A helical minibinder against an Aurantimonadaceae phage tail protein

The starting design was an 82-residue minibinder that laid two helices across loops, strands and a short helical stretch of its target, a phage tail protein from Aurantimonadaceae. Every structure and every verdict on binding here came from computation, not experiment.

Target sequence: MSSFMIATFTPPDNPSPGTTETHEPKVIRADFGDGYTQAAPAGLNSDRAEIEATWEILTPPERDQLVAFFTERGGFAPFYYRFPWHAEARKWTVERWSETLVVGSYHRINATFRESFTLAV

Starting design: SKLEELKKENRKELKQIVDYIEEQKEKYIEDVIKKLKEEGEYSEEENQKIVEKKAKEFNAAMAKGVKKVEKYHKEQEEELAQ

In silico complex, binder last:
Amino acid sequence: MSSFMIATFTPPDNPSPGTTETHEPKVIRADFGDGYTQAAPAGLNSDRAEIEATWEILTPPERDQLVAFFTERGGFAPFYYRFPWHAEARKWTVERWSETLVVGSYHRINATFRESFTLAV
Amino acid sequence: SKLEELKKENRKELKQIVDYIEEQKEKYIEDVIKKLKEEGEYSEEENQKIVEKKAKEFNAAMAKGVKKVEKYHKEQEEELAQ
């Protein structure tokens, strides 16, 4: 096999307003015993972004498209997507998503995107 | 007729969707205001401008969503009419 390509997420629309991005950088701290403390990043990829994305209302085919993509990725397979406020696409996994029936057969979907630092192409 | 019934149900559904969107807008704006007050970074005048901007952005996004629902309804109605 030549190479594995990372899929690109092409949602029916950008996430709704209210989508949030959170950062919790991982840091190693050392106490030197004289009251002085040193801090440094815990590793190369110490700051992994997490985005809680919301699609407030989706038609049935739009919902099917999103769920099919998240299901195919299985929570572990990374994919590219550029959020509107980001300069470039980044790699993500979605380990968790939920859907709520809000009117008739129309759904709201929430998904937790976690930044992926895999080296796959 | 079946077509008239579908059109009636679609109009009712669209009204329910618009009502739902208005409820979500109210919740979204309340959260924006809450976060602005917790951060305390800006004046009341600046906060109001931010709230107005966020409301406009929400409205634009939801208007796009409503158009998609209307298109889906039209496709259903056209399919049934055949």

On the binder's first helix, E13, Q16 and I17 covered a patch formed by target I57, V103 and Y106. Binder Y20 hydrogen-bonded to target E56 and R108, Q24 lay against target E56, and Y28 reached the target loop at P17 and G18. On the second helix, F58 and A61 met target P17, M62 met target E56, and K64 and K68 faced acidic side chains. Binder V69, Y72 and H73 completed the interface around target Y106 and T59 to P61.

Each step mutated the working design, meaning the best binder up to that point.

Step 1 introduced K68Y/V69A on the second helix. K68 had formed salt bridges with target D13 and E62 and a hydrogen bond to the backbone of target P12, while V69 touched target Y106. Computed binding was essentially unchanged, and the starting design stayed. The tyrosine rested against both acids and the alanine still reached Y106, so the ring's contacts may have made up for the lost charge pairing.

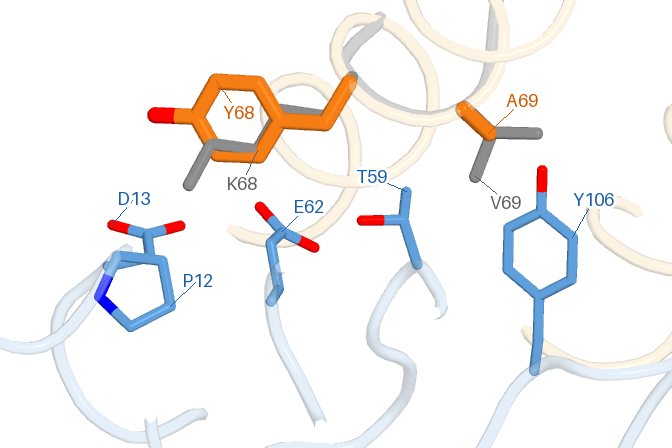
K68Y/V69A near target P12, D13, E62 and Y106, with old side chains gray, new ones orange and target residues blue. Dashes in these pictures mark polar contacts in a single prediction; some don't hold up in repeat predictions, and the text doesn't count them.

Step 2 tried E13W/K35Y on the first helix, where E13 lay against target Y106 and K35 only grazed target T20. The variant ranked worse. The tryptophan met target V103 and G104 instead of Y106, and the tyrosine found no lasting partner. The indole was perhaps too bulky to fit beside Y106.

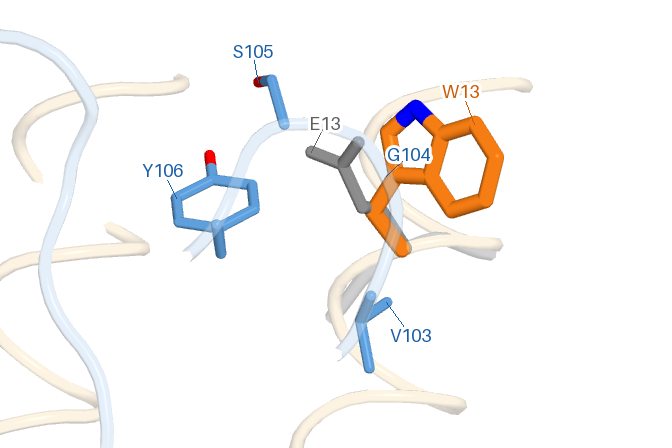
E13W beside the target stretch from V103 to Y106.

Step 3 made I17V/Q24R. I17 had contacted target I57, V103 and Y106, and Q24 had touched target E56. Computed binding went up, and this became the working design. The valine kept I57 and V103, while the arginine formed a salt bridge with E56 and lay against target R108 despite their like charges. Binder Y20 also settled against target E56, and binder Y72 against target Y106. The salt bridge was a plausible source of the gain, though the mutations were not tested separately.

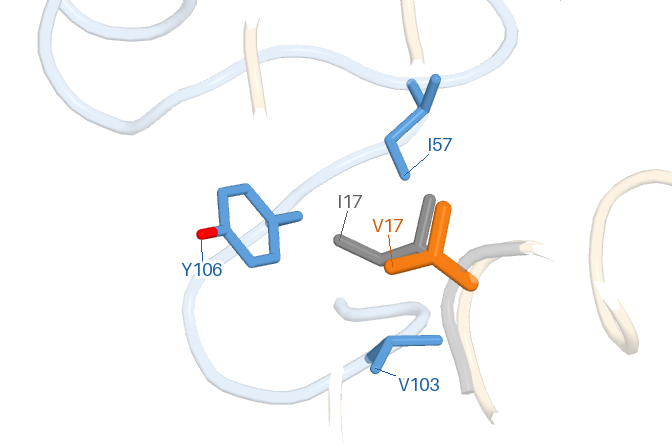
I17V among target I57, V103 and Y106.

In step 4, V17I/F58Y changed the valine touching target I57 and V103 and the phenylalanine on target P17. The variant ranked about level and was not kept. Isoleucine regained target Y106 and the tyrosine hydrogen-bonded to target E56, but binder E13 lost a hydrogen bond to Y106 and binder Y72 lost contact with that ring. Gains and losses may have cancelled.

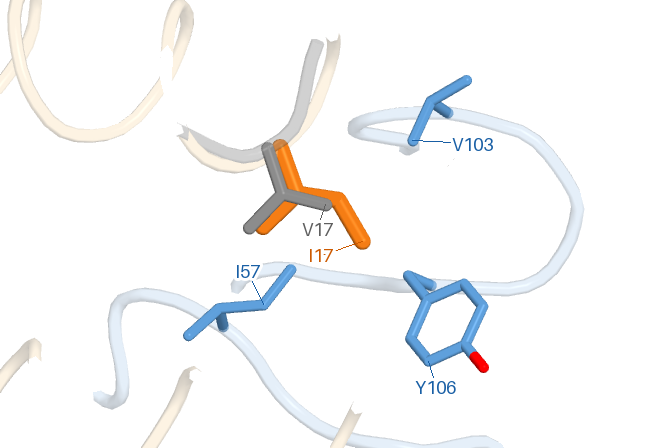
V17I with target I57, V103 and Y106.

Step 5 combined E13D/K64E. E13 had leaned on target Y106 and hydrogen-bonded to it, and K64 had formed a salt bridge with target D13. The pair came out behind in the prediction. The shorter aspartate kept only the hydrogen bond, and the new glutamate made no stable contact, as might be expected of an acid facing another acid.

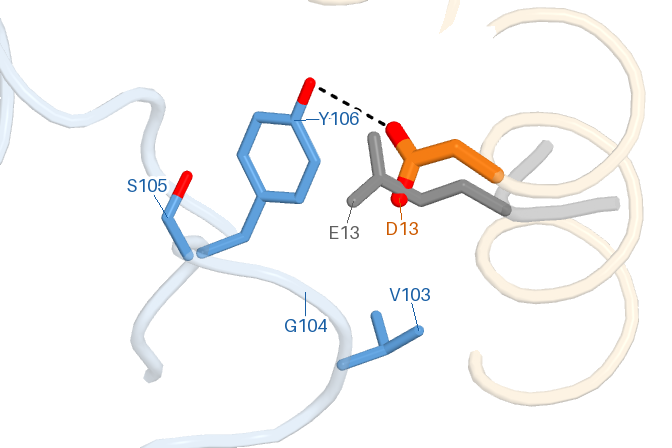
E13D next to target V103, G104, S105 and Y106.

Step 6, E13I/F58W, replaced the same glutamate beside target Y106 and the phenylalanine over target P17. It ranked better, and the working design now carried E13I/I17V/Q24R/F58W. Isoleucine lay against Y106 without a hydrogen bond, and tryptophan spanned target P17 and E56. A nonpolar neighbour may have suited the tyrosine ring, and the larger indole may have covered the loops more fully. Either could account for the gain.

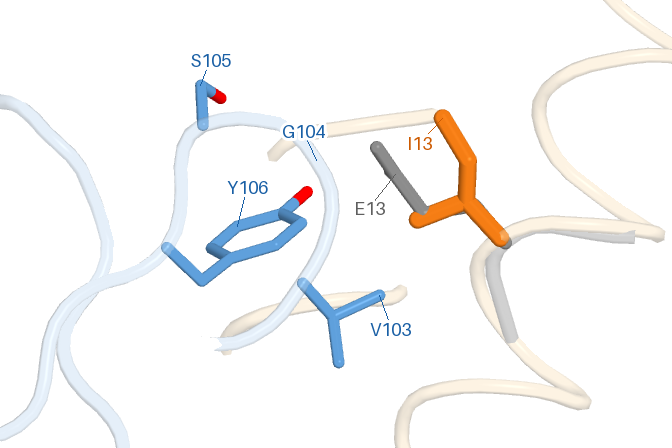
E13I alongside target residues V103 through Y106.

Step 7 tested R24Y/Y72H. R24 had been paired with target E56, and Y72 had rested on target P60, P61 and Y106. Computed binding went down sharply. The new tyrosine touched E56 without a salt bridge, and binder Y20 lost its hydrogen bond to that residue's backbone. Since the histidine kept the old ring's partners, the disturbance around E56 seemed the likelier cause.

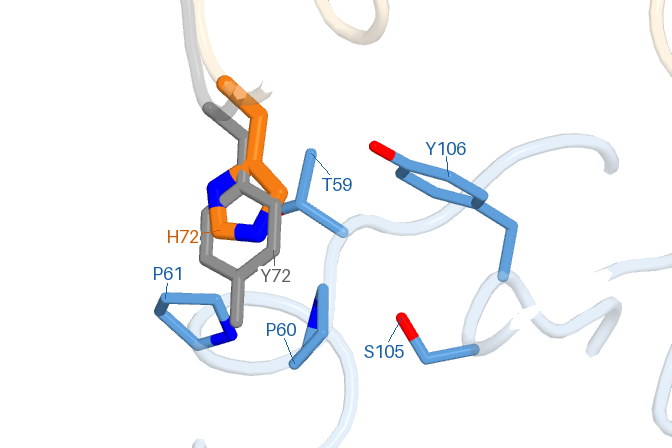
Y72H near target T59, P60, P61 and Y106.

Step 8 brought in Y20F/R24N. Y20 had hydrogen-bonded to target R108 and to both backbone and side chain of target E56, with its ring against target I57, V102 and V103. R24 had supplied the adjacent salt bridge. This variant ranked far worse. Phenylalanine kept some ring contacts but had no hydroxyl for bonding, and asparagine offered E56 only a neutral hydrogen bond. The pair probably weakened one polar network from two sides.

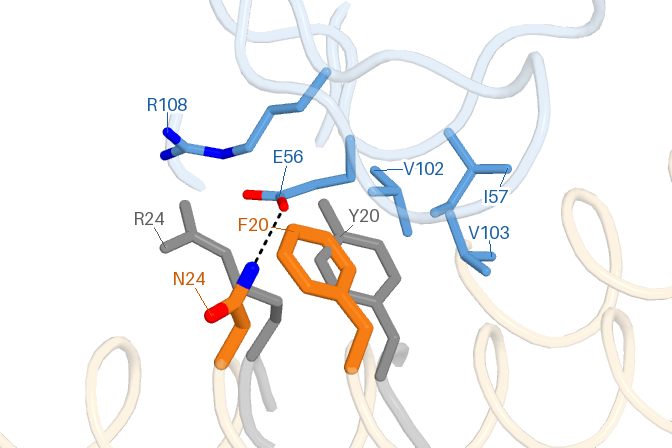
Y20F/R24N facing target E56, I57, V102, V103 and R108.

Step 9 used V17A/Y20F, altering two residues that shared target I57 and V103, the tyrosine also bonding to target E56 and R108. The prediction put it behind the working design. Alanine scarcely reached the hydrophobic patch, and phenylalanine touched only target V102 and R108. Both thinner nonpolar coverage and the missing hydroxyl could have contributed.

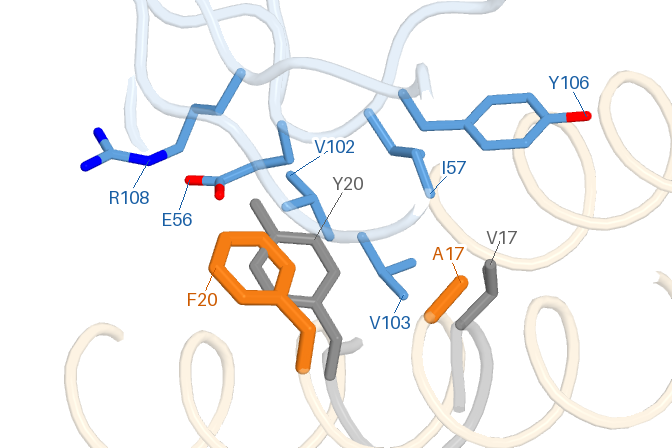
V17A/Y20F with target E56, I57, V102, V103, Y106 and R108.

In step 10, R24H/K68E exchanged the arginine paired with target E56 and the lysine paired with target D13 and E62. Computed binding fell steeply. The binder could not be placed reliably on the target, so no new contacts could be read. Repulsion between the glutamate and the target acids was a reasonable suspect, since neutral tyrosine had been tolerated there in step 1, but losing the arginine may also have mattered.

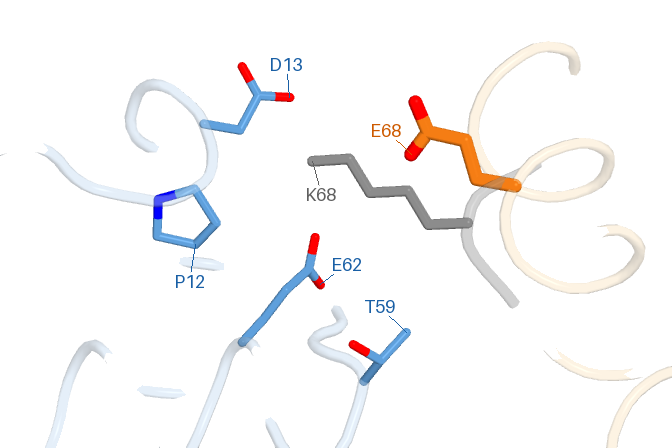
K68E overlaid on the working design's pose, near target P12, D13, T59 and E62.

Step 11 made I13L/Y28L at opposite ends of the first helix's contact face, where I13 met target Y106 and Y28 covered target P17 and G18. It ranked worse. Binder L13 only brushed target V103 and G104, and binder L28 hardly reached G18. Hydrophobicity alone was apparently not enough without suitable shape and reach.

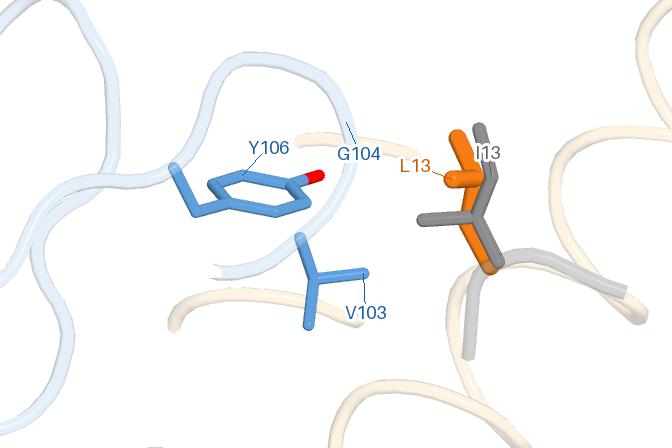
I13L beside target V103, G104 and Y106.

Step 12 applied R24H/Y72P to the arginine at target E56 and the tyrosine on target P60, P61 and Y106. The result came out far behind in the prediction. Histidine hydrogen-bonded to E56, but proline held no contact. Binder I13 also left target Y106, and binder Y20 lost its backbone bond to target E56. Proline may have distorted the helix, compounding the loss of the ring and the salt bridge.

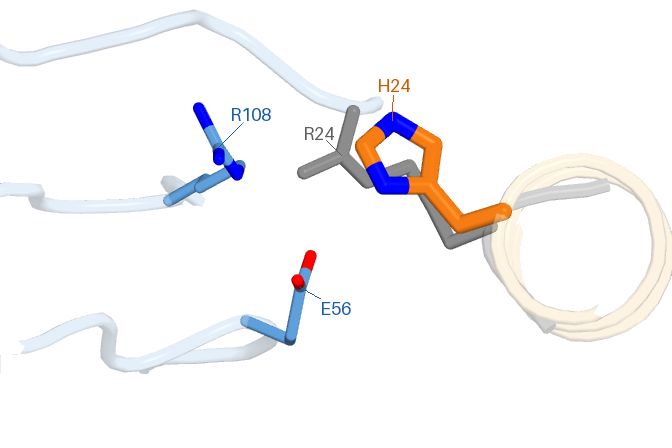
R24H opposite target E56 and R108.

Step 13 was V17S/M62R. V17 had sat against target I57 and V103, and M62 against target E56. Computed binding went down by a wide margin. Serine touched target Y106 instead, and arginine found no steady partner despite the nearby acid. Binder K68 also lost its salt bridge to target D13. Polar groups at these two nonpolar positions seemed to have shifted the wider interface.

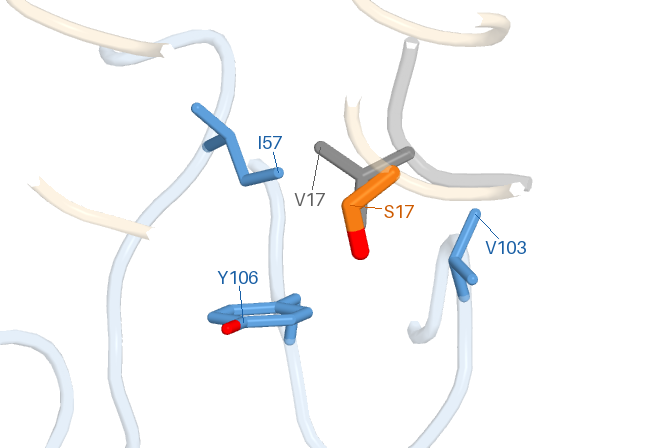
V17S amid target I57, V103 and Y106.

With Y20S/Y28L, step 14 replaced the tyrosine bonded to target E56 and R108 and the one over target P17 and G18. The design ranked worse. Serine made only glancing contact with target V102 and R108, as did leucine with G18. Both were probably too short to fill the space the rings had occupied.

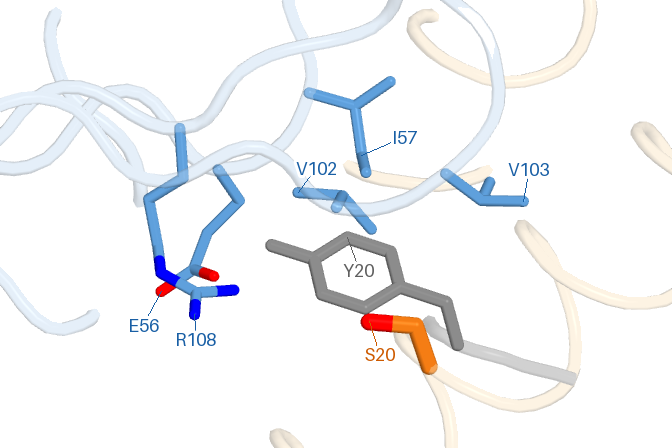
Y20S near target E56, I57, V102, V103 and R108.

Step 15 tried I13V/R24G, where I13 had touched target Y106 and R24 had lain across target E56 and R108. Computed binding dropped. Valine still met Y106, whereas glycine had no stable contact. That pointed toward the lost arginine, perhaps along with glycine's low helix propensity.

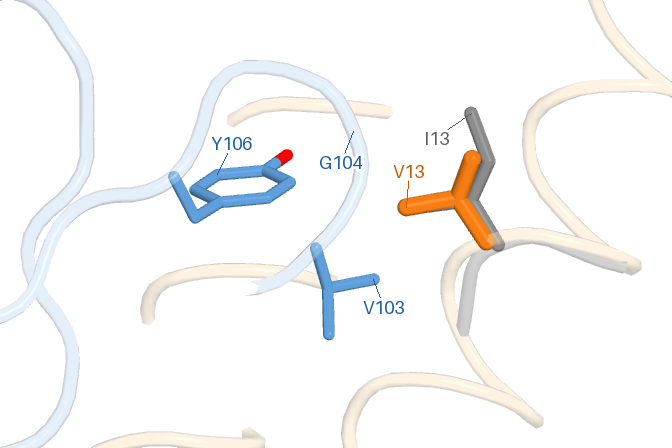
I13V with target V103, G104 and Y106.

Step 16 paired Y28F/H73R. Y28 had covered target P17 and G18, and H73 had hydrogen-bonded to target Y106. The variant came out behind in the prediction. Both new residues preserved those interactions, although binder R24 sat less closely against target E56. The contacts did not clearly explain the decline.

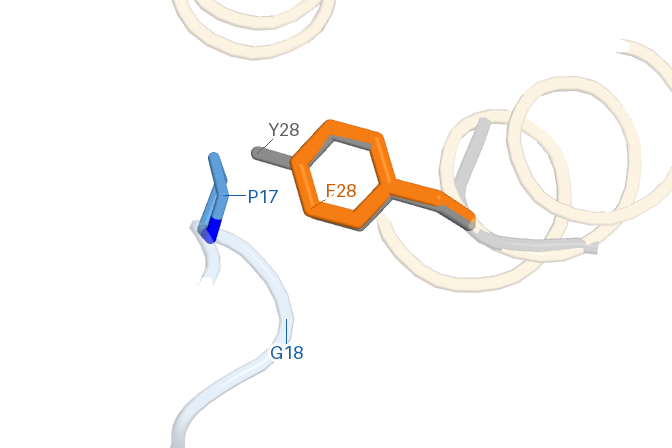
Y28F over target P17 and G18.

In step 17, V17I/R24Q restored two starting residues, replacing the valine on target I57 and V103 and the arginine paired with target E56. It ranked worse. Isoleucine again added target Y106, while glutamine hydrogen-bonded to target R108 and left E56. Because V17I had also been part of the neutral step 4, the missing salt bridge was the more likely explanation.

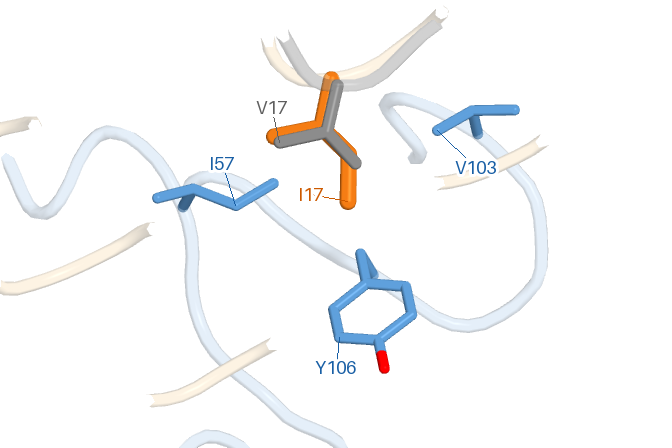
V17I against target I57, V103 and Y106.

Step 18 introduced Y20F/Y72M. Y20 had linked target E56 and R108, and Y72 had contacted target P60, P61 and Y106. Computed binding went down. Phenylalanine touched target V102 and R108 without hydrogen bonds, and methionine lay along target T59 to P61 but missed Y106. Every variant lacking binder Y20 had fallen behind, suggesting a role for its hydroxyl, though each carried another mutation.

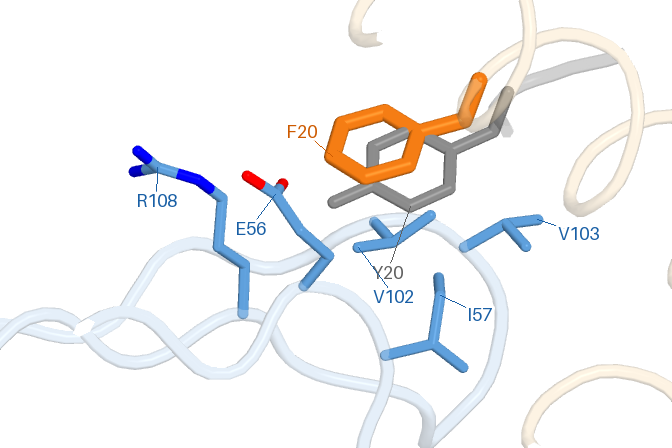
Y20F among target E56, I57, V102, V103 and R108.

Step 19 tested R24A/Y72F, changing the arginine on target E56 and R108 and the tyrosine on target P60, P61 and Y106. This pair ranked worse. Phenylalanine retained those neighbours and added target T59, but alanine hardly reached E56, and binder Y20 lay less snugly against target E56 and V103. The cost probably came from shortening the arginine.

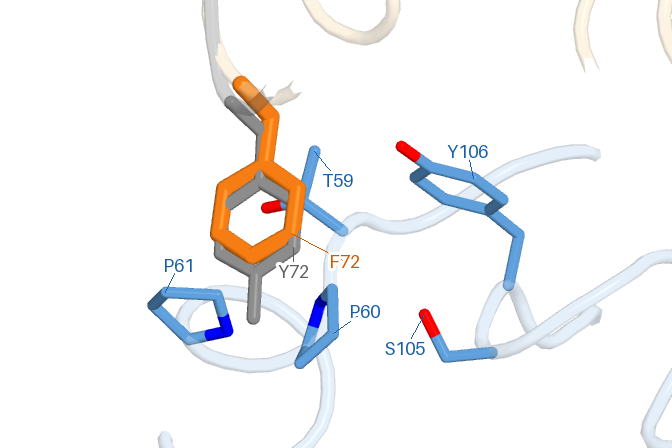
Y72F beside target T59, P60, P61 and Y106.

The best design overall was the working design from step 6, carrying E13I/I17V/Q24R/F58W. It ranked far better than the start, and its interface was predicted with confidence.

Final design: SKLEELKKENRKILKQVVDYIEERKEKYIEDVIKKLKEEGEYSEEENQKIVEKKAKEWNAAMAKGVKKVEKYHKEQEEELAQ

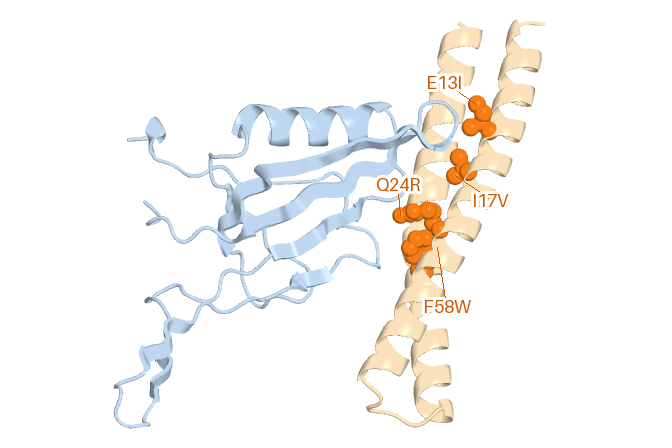
The final complex, with the target pale blue, the binder pale orange and the E13I/I17V/Q24R/F58W side chains as orange spheres.

The predictions favored a binder centred on target E56 and R108, with tyrosine at binder position 20 to hydrogen-bond to both and arginine at 24 to pair with the acid. They favored branched nonpolar side chains, isoleucine at 13 and valine at 17, against target Y106, I57 and V103. Aromatic rings suited the target's prolines: binder Y28 and W58 at P17, and binder Y72 at P60 and P61. The best design also kept M62 against target E56, H73 bonded to target Y106, and K64 and K68 facing the acidic patch of target D13 and E62.

Because mutations came in pairs, these individual preferences remained inferences. The predictions disfavored variants that replaced binder Y20 or R24, placed acids at 64 or 68, or put proline at 72. The same held for alanine or serine at 17, leucine at 28, arginine at 62, and side chains at 13 that turned away from target Y106.